# Side-chain edits at the interface of a nanobody and a SnoaL-like protein

The starting design was a 123-residue nanobody modelled against a SnoaL-like protein from Bacillales, possibly a single domain of it. Everything said here about structure and binding came from computational prediction, not experiment.

Target: MNNNQELLIWMNKMAVIETVSKFAYYADSREWESLQQLFTEEVTVDYTSLAGGEPITIPASMLMDNWKQSLTPLKATQHLISNHIVDFENEDRAVCRAYFQAQHDFPNSFGGSQWTLGGKYLFRFVKEHDQWKITELVMTAVWASGNQNIMNLASQHN

Starting nanobody: QVQLVESGGGLVQAGGSLRLSCAASGSLVGIIRKGWYRQAPGKERELVAAILYNGSTNYADSVKGRFTISRDNAKNTVYLQMNSLKPEDTAVYYCNFEKVRITLESMSFDDYWGKGTPVTVSS

Predicted complex (target, then binder):
């Protein structure tokens, strides 16, 4: 492998990692249009590893509408993603595994205002027009702390 | 959070036609499947027709070629055109919407049902 080939691998790895960072930043900043652009037109969501069921493939626009509805009532969210491991399956497909901690804040009169979820993400990517786009998101919950009921209280806000 | 109201049922002679309508209101974010089910007295509720978010349709074998599901997304309405009706089509017809709720940390599915609209096909 010559120096130019090694540099391209590093550039692609960093582009994938930056896309994962943008995913969290845009979601927490409620930048839905920018967030949608990180995804392929249709995206597979797989949260089945702990709950059962099957993955679902839907338009990225539908995913954005779902997240907008569920997250907007929360006062704040912060998803911190770390420990990235990027594997290239070929020139046009990649996988990134990472840990996350997601903080949720919703002041209320019934209990504590904060809930934290810790877990793992697996992102699958395809390269479209020289951009790495997320085509699959797998979430695995590992631990949680705080008042989980704030998520229910926030959904009733609609 | 999703309310469904069926209309268009009634009494019709065999060979006739009816058009059922289902008007939806409430929180319609995440609707992935819209459909019609029916339940005859003493029988289990069965799928009649469904339309997915992408427009793909699916029909029970017993109604293929006679029934057509369609939608008007601007009016949040789904339709069932029922032609060449037979006495065995007699049932209460129910509208169903399947909704997915997705957060960054969870995914769940809910079904919403109308109250039903009776259809009677006389011989």
């Amino acid at each position: 492998m010559n120096n130019n080939q090694e540099l391209l691998i590093w550039m692609n790895k960093m582009a994938v990692i930056e896309t994962v960072s943008k995913f969290a930043y845009y979601a927490d900043s409620r930048e839905w249009e920018s967030l949608q652009q990180l995804f392929t037109e249709e995206v597979t969501v797989d949260y089945t590893s702990l709950a059962g069921g099957e993955p679902i493939t839907i338009p990225a626009s539908m995913l954005m509408d779902n997240w907008k509805q569920s997250l907007t009532p929360l006062k704040a969210t912060q998803h911190l993603i770390s420990n990235h491991i990027v594997d290239f399956e070929n020139e046009d497909r990649a996988v990134c595994r990472a840990y996350f901690q997601a903080q949720h804040d919703f002041p209320n009169s019934f209990g504590g205002s904060q809930w934290t979820l810790g877990g793992k993400y697996l992102f699958r990517f395809v390269k479209e027009h020289d951009q790495w786009k997320i085509t699959e998101l797998v979430m695995t919950a590992v631990w949680a702390s705080g008042n989980q009921n704030i998520m229910n209280l926030a959904s009733q806000h609609n | 959070q999703v309310q469904l109201v069926e209309s268009g049922g009634g009494l019709v002679q065999a060979g006739g036609s009816l058009r059922l309508s289902c008007a939806a209101s409430g929180s319609l974010v995440g609707i992935i499947r819209k459909g019609w089910y029916r339940q005859a007295p003493g029988k289990e509720r069965e799928l009649v027709a469904a339309i997915l978010y992408n427009g793909s349709t699916n029909y029970a074998d017993s109604v293929k070629g006679r029934f057509t599901i369609s939608r008007d997304n601007a009016k949040n309405t789904v339709y069932l055109q029922m032609n060449s009706l037979k006495p065995e089509d007699t049932a209460v017809y129910y509208c169903n919407f399947e909704k997915v709720r997705i957060t960054l940390e969870s995914m769940s599915f809910d079904d919403y049902w109308g109250k039903g609209t009776p259809v009677t096909v006389s011989s």

Residues were numbered sequentially along each chain, not by an antibody scheme. The nanobody's CDR1 lay along the target helix bearing M62, N66 and Q69, and its CDR2 residue Y53 met target E42, T57 and P59. CDR3 reached furthest, placing L104 against target F23, W67, L71 and H79, and E105 against target H79, H104 and L117.

All edits were to the nanobody. Each mutant was built on and compared with the reference, the best design up to that point.

## The CDR1 edge and the CDR3 tip

G to L at position 30, with I to L at position 31, seemed to diminish predicted affinity. Both original residues had only grazed target M62, with the glycine also near target N66. The mutant could not be placed with confidence, so its contacts were unknown. The loop may have needed glycine's small size or flexibility.

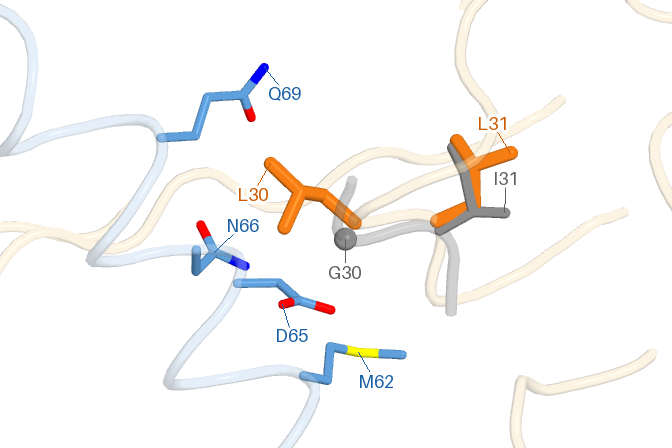
Leucines at positions 30 and 31 near target M62 and N66, with old side chains gray, new ones orange and target residues blue. Throughout, dashed lines are the polar contacts of just the one model drawn; a bond that most other predictions lack is treated as absent in the text.

The mutant with S to W at position 27 and L to I at position 104 was expected to bind less tightly than the reference. Its placement was also uncertain. Tryptophan replaced a hydroxyl that had hydrogen-bonded to target Q69, while isoleucine branches closer to the backbone and may have fitted poorly beside target W67 and L71.

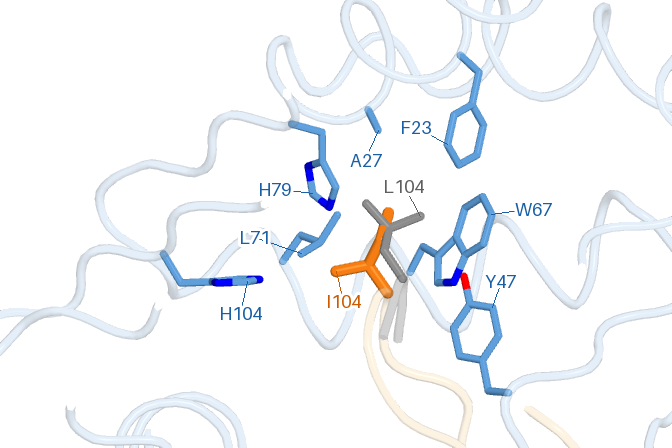
L to I at position 104, among target F23, W67, L71 and H79.

Following I to F at position 102 and E to R at position 105, predicted affinity fell sharply. No reliable pose emerged. The isoleucine had rested on target L63 and N66, and the glutamate had hydrogen-bonded to target H79 and H104. Extra bulk or the reversed charge could have been responsible.

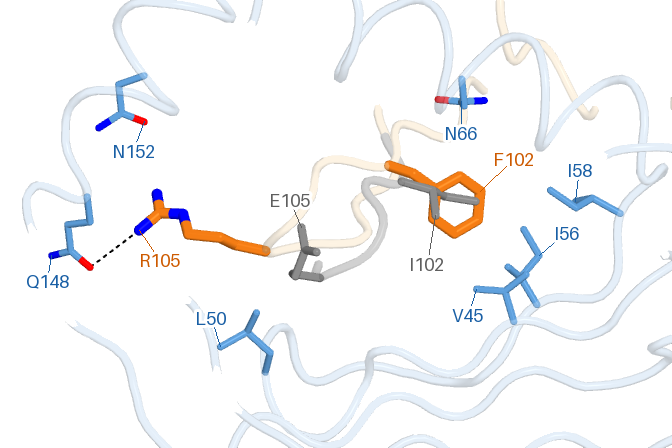
I to F at position 102 and E to R at position 105, with target I56, N66 and Q148.

I to V at position 31, T to G at position 103 and M to R at position 107 appeared to leave predicted affinity about intact. Valine still brushed target M62. Glycine kept the backbone hydrogen bonds to target Y47 and W67 but lost contact with S70. Arginine gave up target I56 for A51 and hydrogen bonds to the G52 and E54 backbone. Gains and losses may have balanced, and the reference was kept.

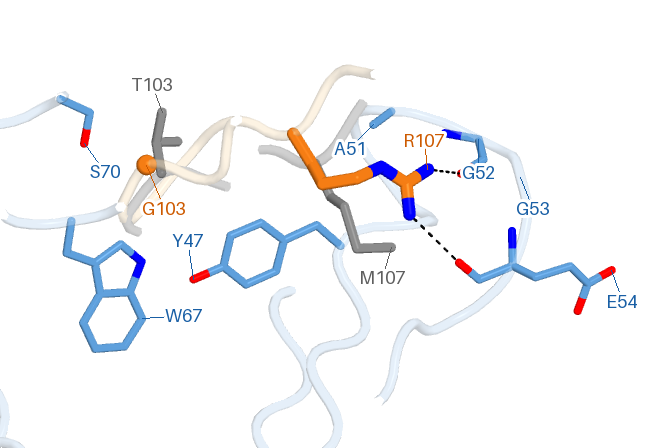
M to R at position 107 and T to G at position 103, with target Y47, G52, E54 and W67.

## CDR2 and the centre of CDR3

The mutant with Y to W at position 53 and D to Y at position 110 was predicted to bind more tightly, and became the reference. Tryptophan lost tyrosine's hydrogen bond to target E42 but kept the one to the T57 backbone. It spread across target E42, T57, I58, P59 and M62, a patch plausibly suited to a broader ring. Position 110 made no lasting contact either way, although an indirect contribution remained possible.

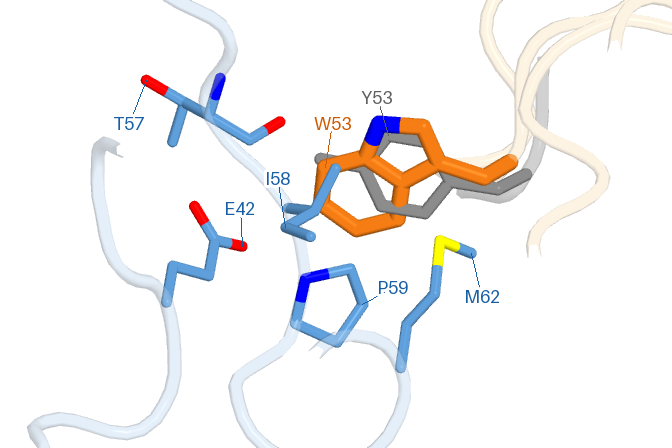
Y to W at position 53, with target E42, T57, I58, P59 and M62.

After T to F at position 103, S to N at position 106 and S to E at position 108, computed affinity increased, and all three were carried forward. Phenylalanine lost a backbone hydrogen bond to target Y47 but reached the hydrophobic target M151. Asparagine settled against target L50, while glutamate only skimmed target N152. The added packing may have helped, but no single edit could be credited.

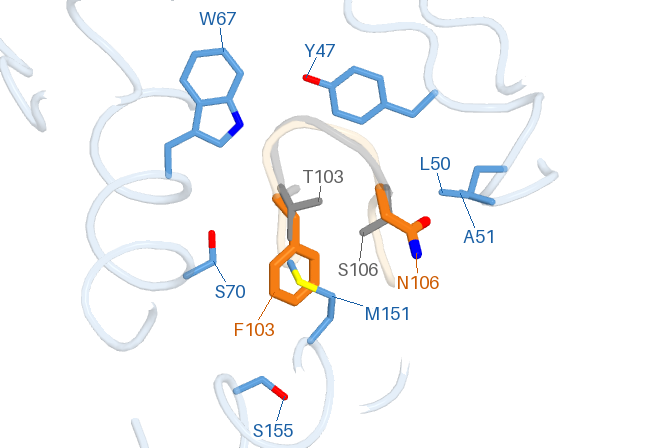
T to F at position 103 and S to N at position 106, with target L50, S70 and M151.

I to L at position 32, with L to G at position 104, seemed to enhance predicted affinity greatly, giving a new reference. Position 32 stayed in slight contact with target I58 and M62. Glycine surrendered the leucine's packing against target A27, W67, L71 and H79, yet nanobody R101 gained hydrogen bonds to target N152 and the M151 backbone. Removing the side chain may have let CDR3 settle differently.

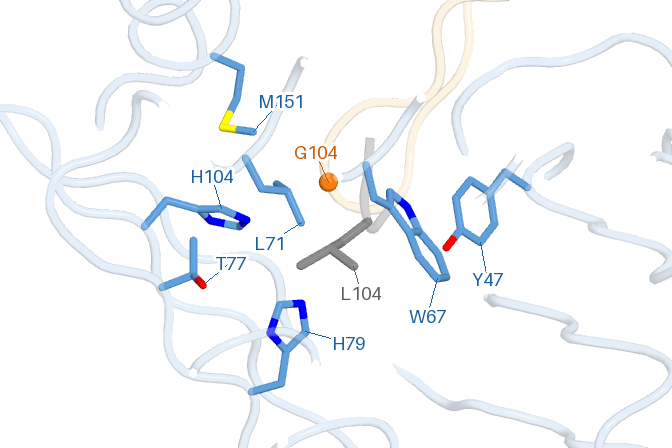
L to G at position 104, with target W67, L71, H79 and M151.

The mutant with W to Y at position 53 and G to L at position 104 was expected to bind far less tightly. Tyrosine covered less of the surface around target I58. Leucine refilled its hydrophobic site, but nanobody R101 lost its hydrogen bond to target M151, and nanobody E105 lost one to target Y121. Filling that site appeared to compete with neighbouring interactions, though the two edits were not separated.

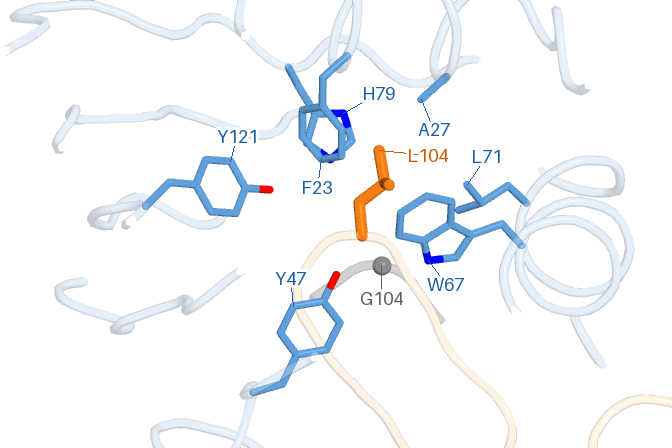
G to L at position 104, with target F23, W67, L71 and Y121.

With R to T at position 101, I to W at position 102 and M to K at position 107, modelled affinity dropped steeply. Threonine lacked arginine's hydrogen bonds to target M151, N152 and S155. Lysine left the hydrophobic surface of target V45, Y47 and I56 for A51. Tryptophan extended onto that surface, apparently without making up for these losses.

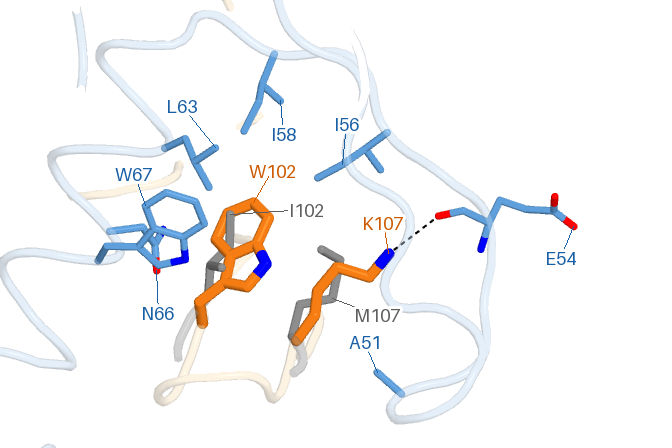
I to W at position 102 and M to K at position 107, with target A51, I56, L63 and W67.

## The interface rim and the flanks of CDR3

G to I at position 30, with E to Y at position 108, seemed to diminish predicted affinity greatly. The complex could not be modelled reliably. Position 108 had lacked a persistent contact, while isoleucine, like leucine earlier, may have been too bulky at position 30 beside target M62 and N66.

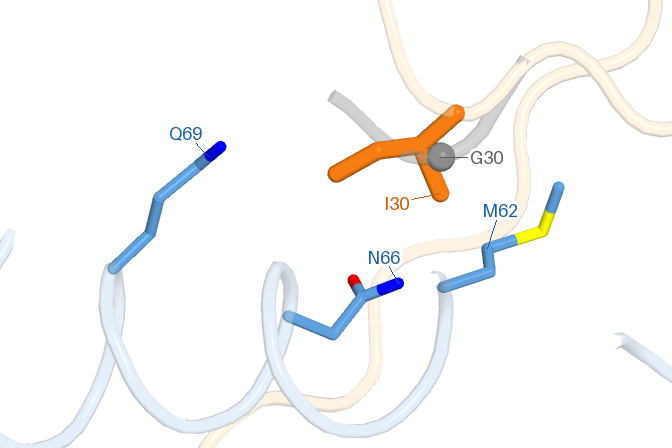
G to I at position 30, with target M62, N66 and Q69.

The mutant with N to T at position 106 and Y to F at position 112 was predicted to bind less tightly. Threonine still lay against target L50, position 112 stayed clear of the target, and nanobody E105 gained a hydrogen bond to target Y47. These contacts did not explain the decline.

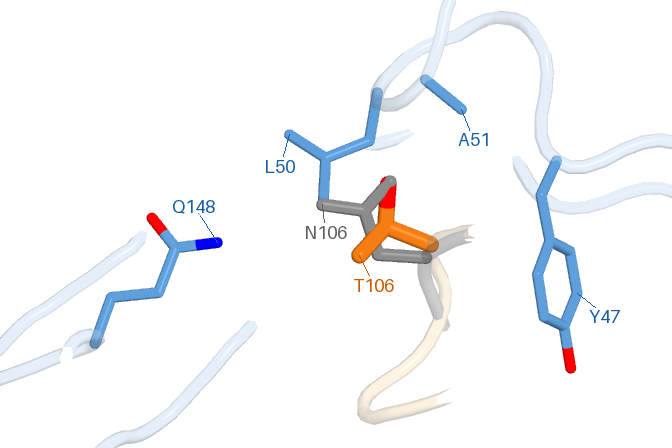
N to T at position 106, with target Y47, L50 and A51.

Following F to Y at position 103 and Y to K at position 112, computed affinity decreased. Both rings at position 103 rested on target M151, and neither residue at position 112 engaged the target. Nanobody E105 lost its packing against target Y121, but the link to either edit was unclear.

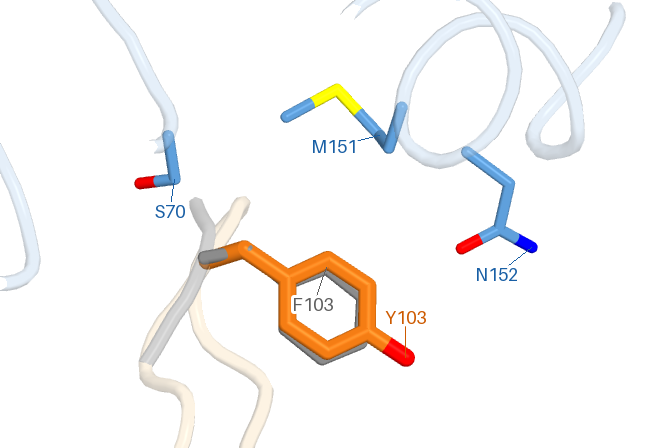
F to Y at position 103, with target S70, M151 and N152.

Y to H at position 110, with Y to G at position 112, appeared to weaken predicted binding severely. The mutant's pose was uncertain. Neither tyrosine had held a stable target contact, so they may instead have supported the shape of CDR3.

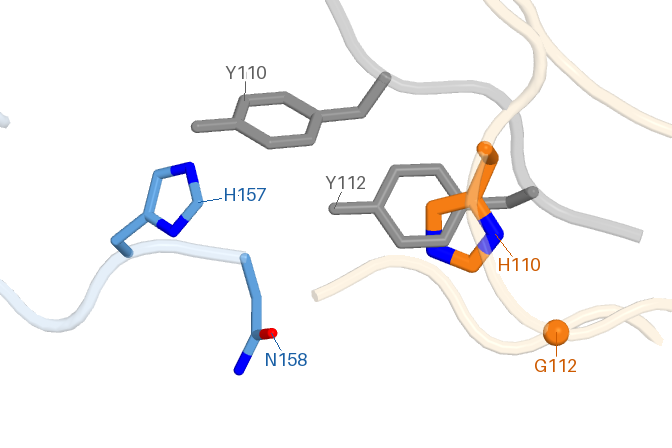
Y to H at position 110 and Y to G at position 112, laid onto the reference pose, with target H157 and N158.

The mutant with K to S at position 99 and F to L at position 109 was expected to bind much less tightly. Position 99 had no lasting contact in either form, but leucine lost the phenylalanine's hold on target I56. Hydrogen bonds from nanobody S27 to target Q69, and from nanobody R101 to target M151 and N152, also disappeared, suggesting a wider shift.

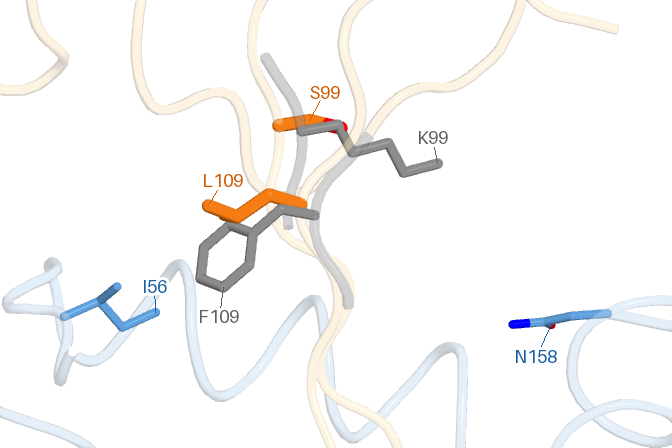
F to L at position 109 and K to S at position 99, with target I56 and N158.

After R to I at position 101, G to E at position 104 and Y to K at position 110, predicted affinity fell substantially. Isoleucine could not replace arginine's hydrogen bonds, and lysine made no stable contact. Glutamate packed against target L71, H104 and W115 and hydrogen-bonded to H79, but nanobody I102 lost contact with target W67, and nanobody F103 with target M151. A side chain at position 104 may again have displaced its neighbours.

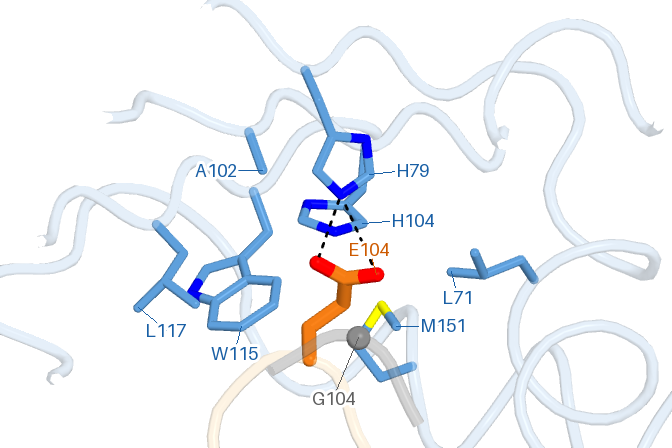
G to E at position 104, with target L71, H79, H104 and W115.

## The interface as a whole

The best design carried L32, W53, F103, G104, N106, E108 and Y110. It was predicted to bind far better than the starting nanobody, through a confidently modelled interface.

Final nanobody: QVQLVESGGGLVQAGGSLRLSCAASGSLVGILRKGWYRQAPGKERELVAAILWNGSTNYADSVKGRFTISRDNAKNTVYLQMNSLKPEDTAVYYCNFEKVRIFGENMEFYDYWGKGTPVTVSS

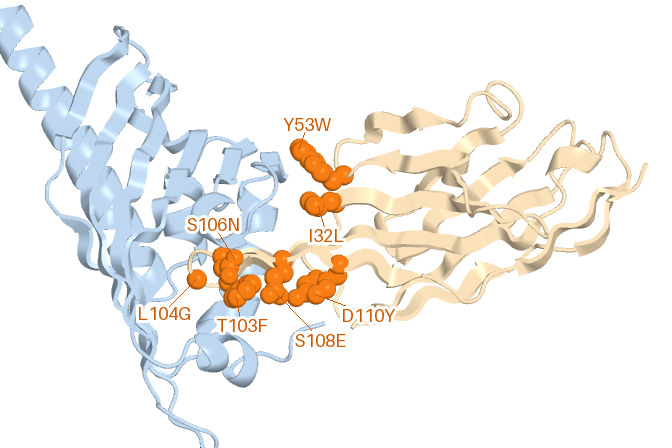
The final complex, with the target pale blue, the nanobody pale orange and side chains that differ from the start as orange spheres.

Because edits came in groups, preferences at single positions remained inferences. The predictions favored a broad aromatic ring at nanobody position 53, over target I58, P59 and M62. They also favored hydrophobic residues in CDR3: I102 against target L63 and W67, F103 against target M151, and M107 and F109 against target I56.

Polar anchoring came from nanobody R101, reaching target M151, N152 and S155, and from nanobody E105, bonded to target H79 and Y121. Nanobody S27 added a hydrogen bond to target Q69. Glycine at position 104 appeared to suit the arrangement of CDR3 better than a side chain filling the nearby hydrophobic site.

The predictions argued against bulk at positions 30 and 104, loss of the arginine at 101 and charge reversal at 105. They also cautioned against replacing the tyrosines at 110 and 112, even though neither steadily touched the target.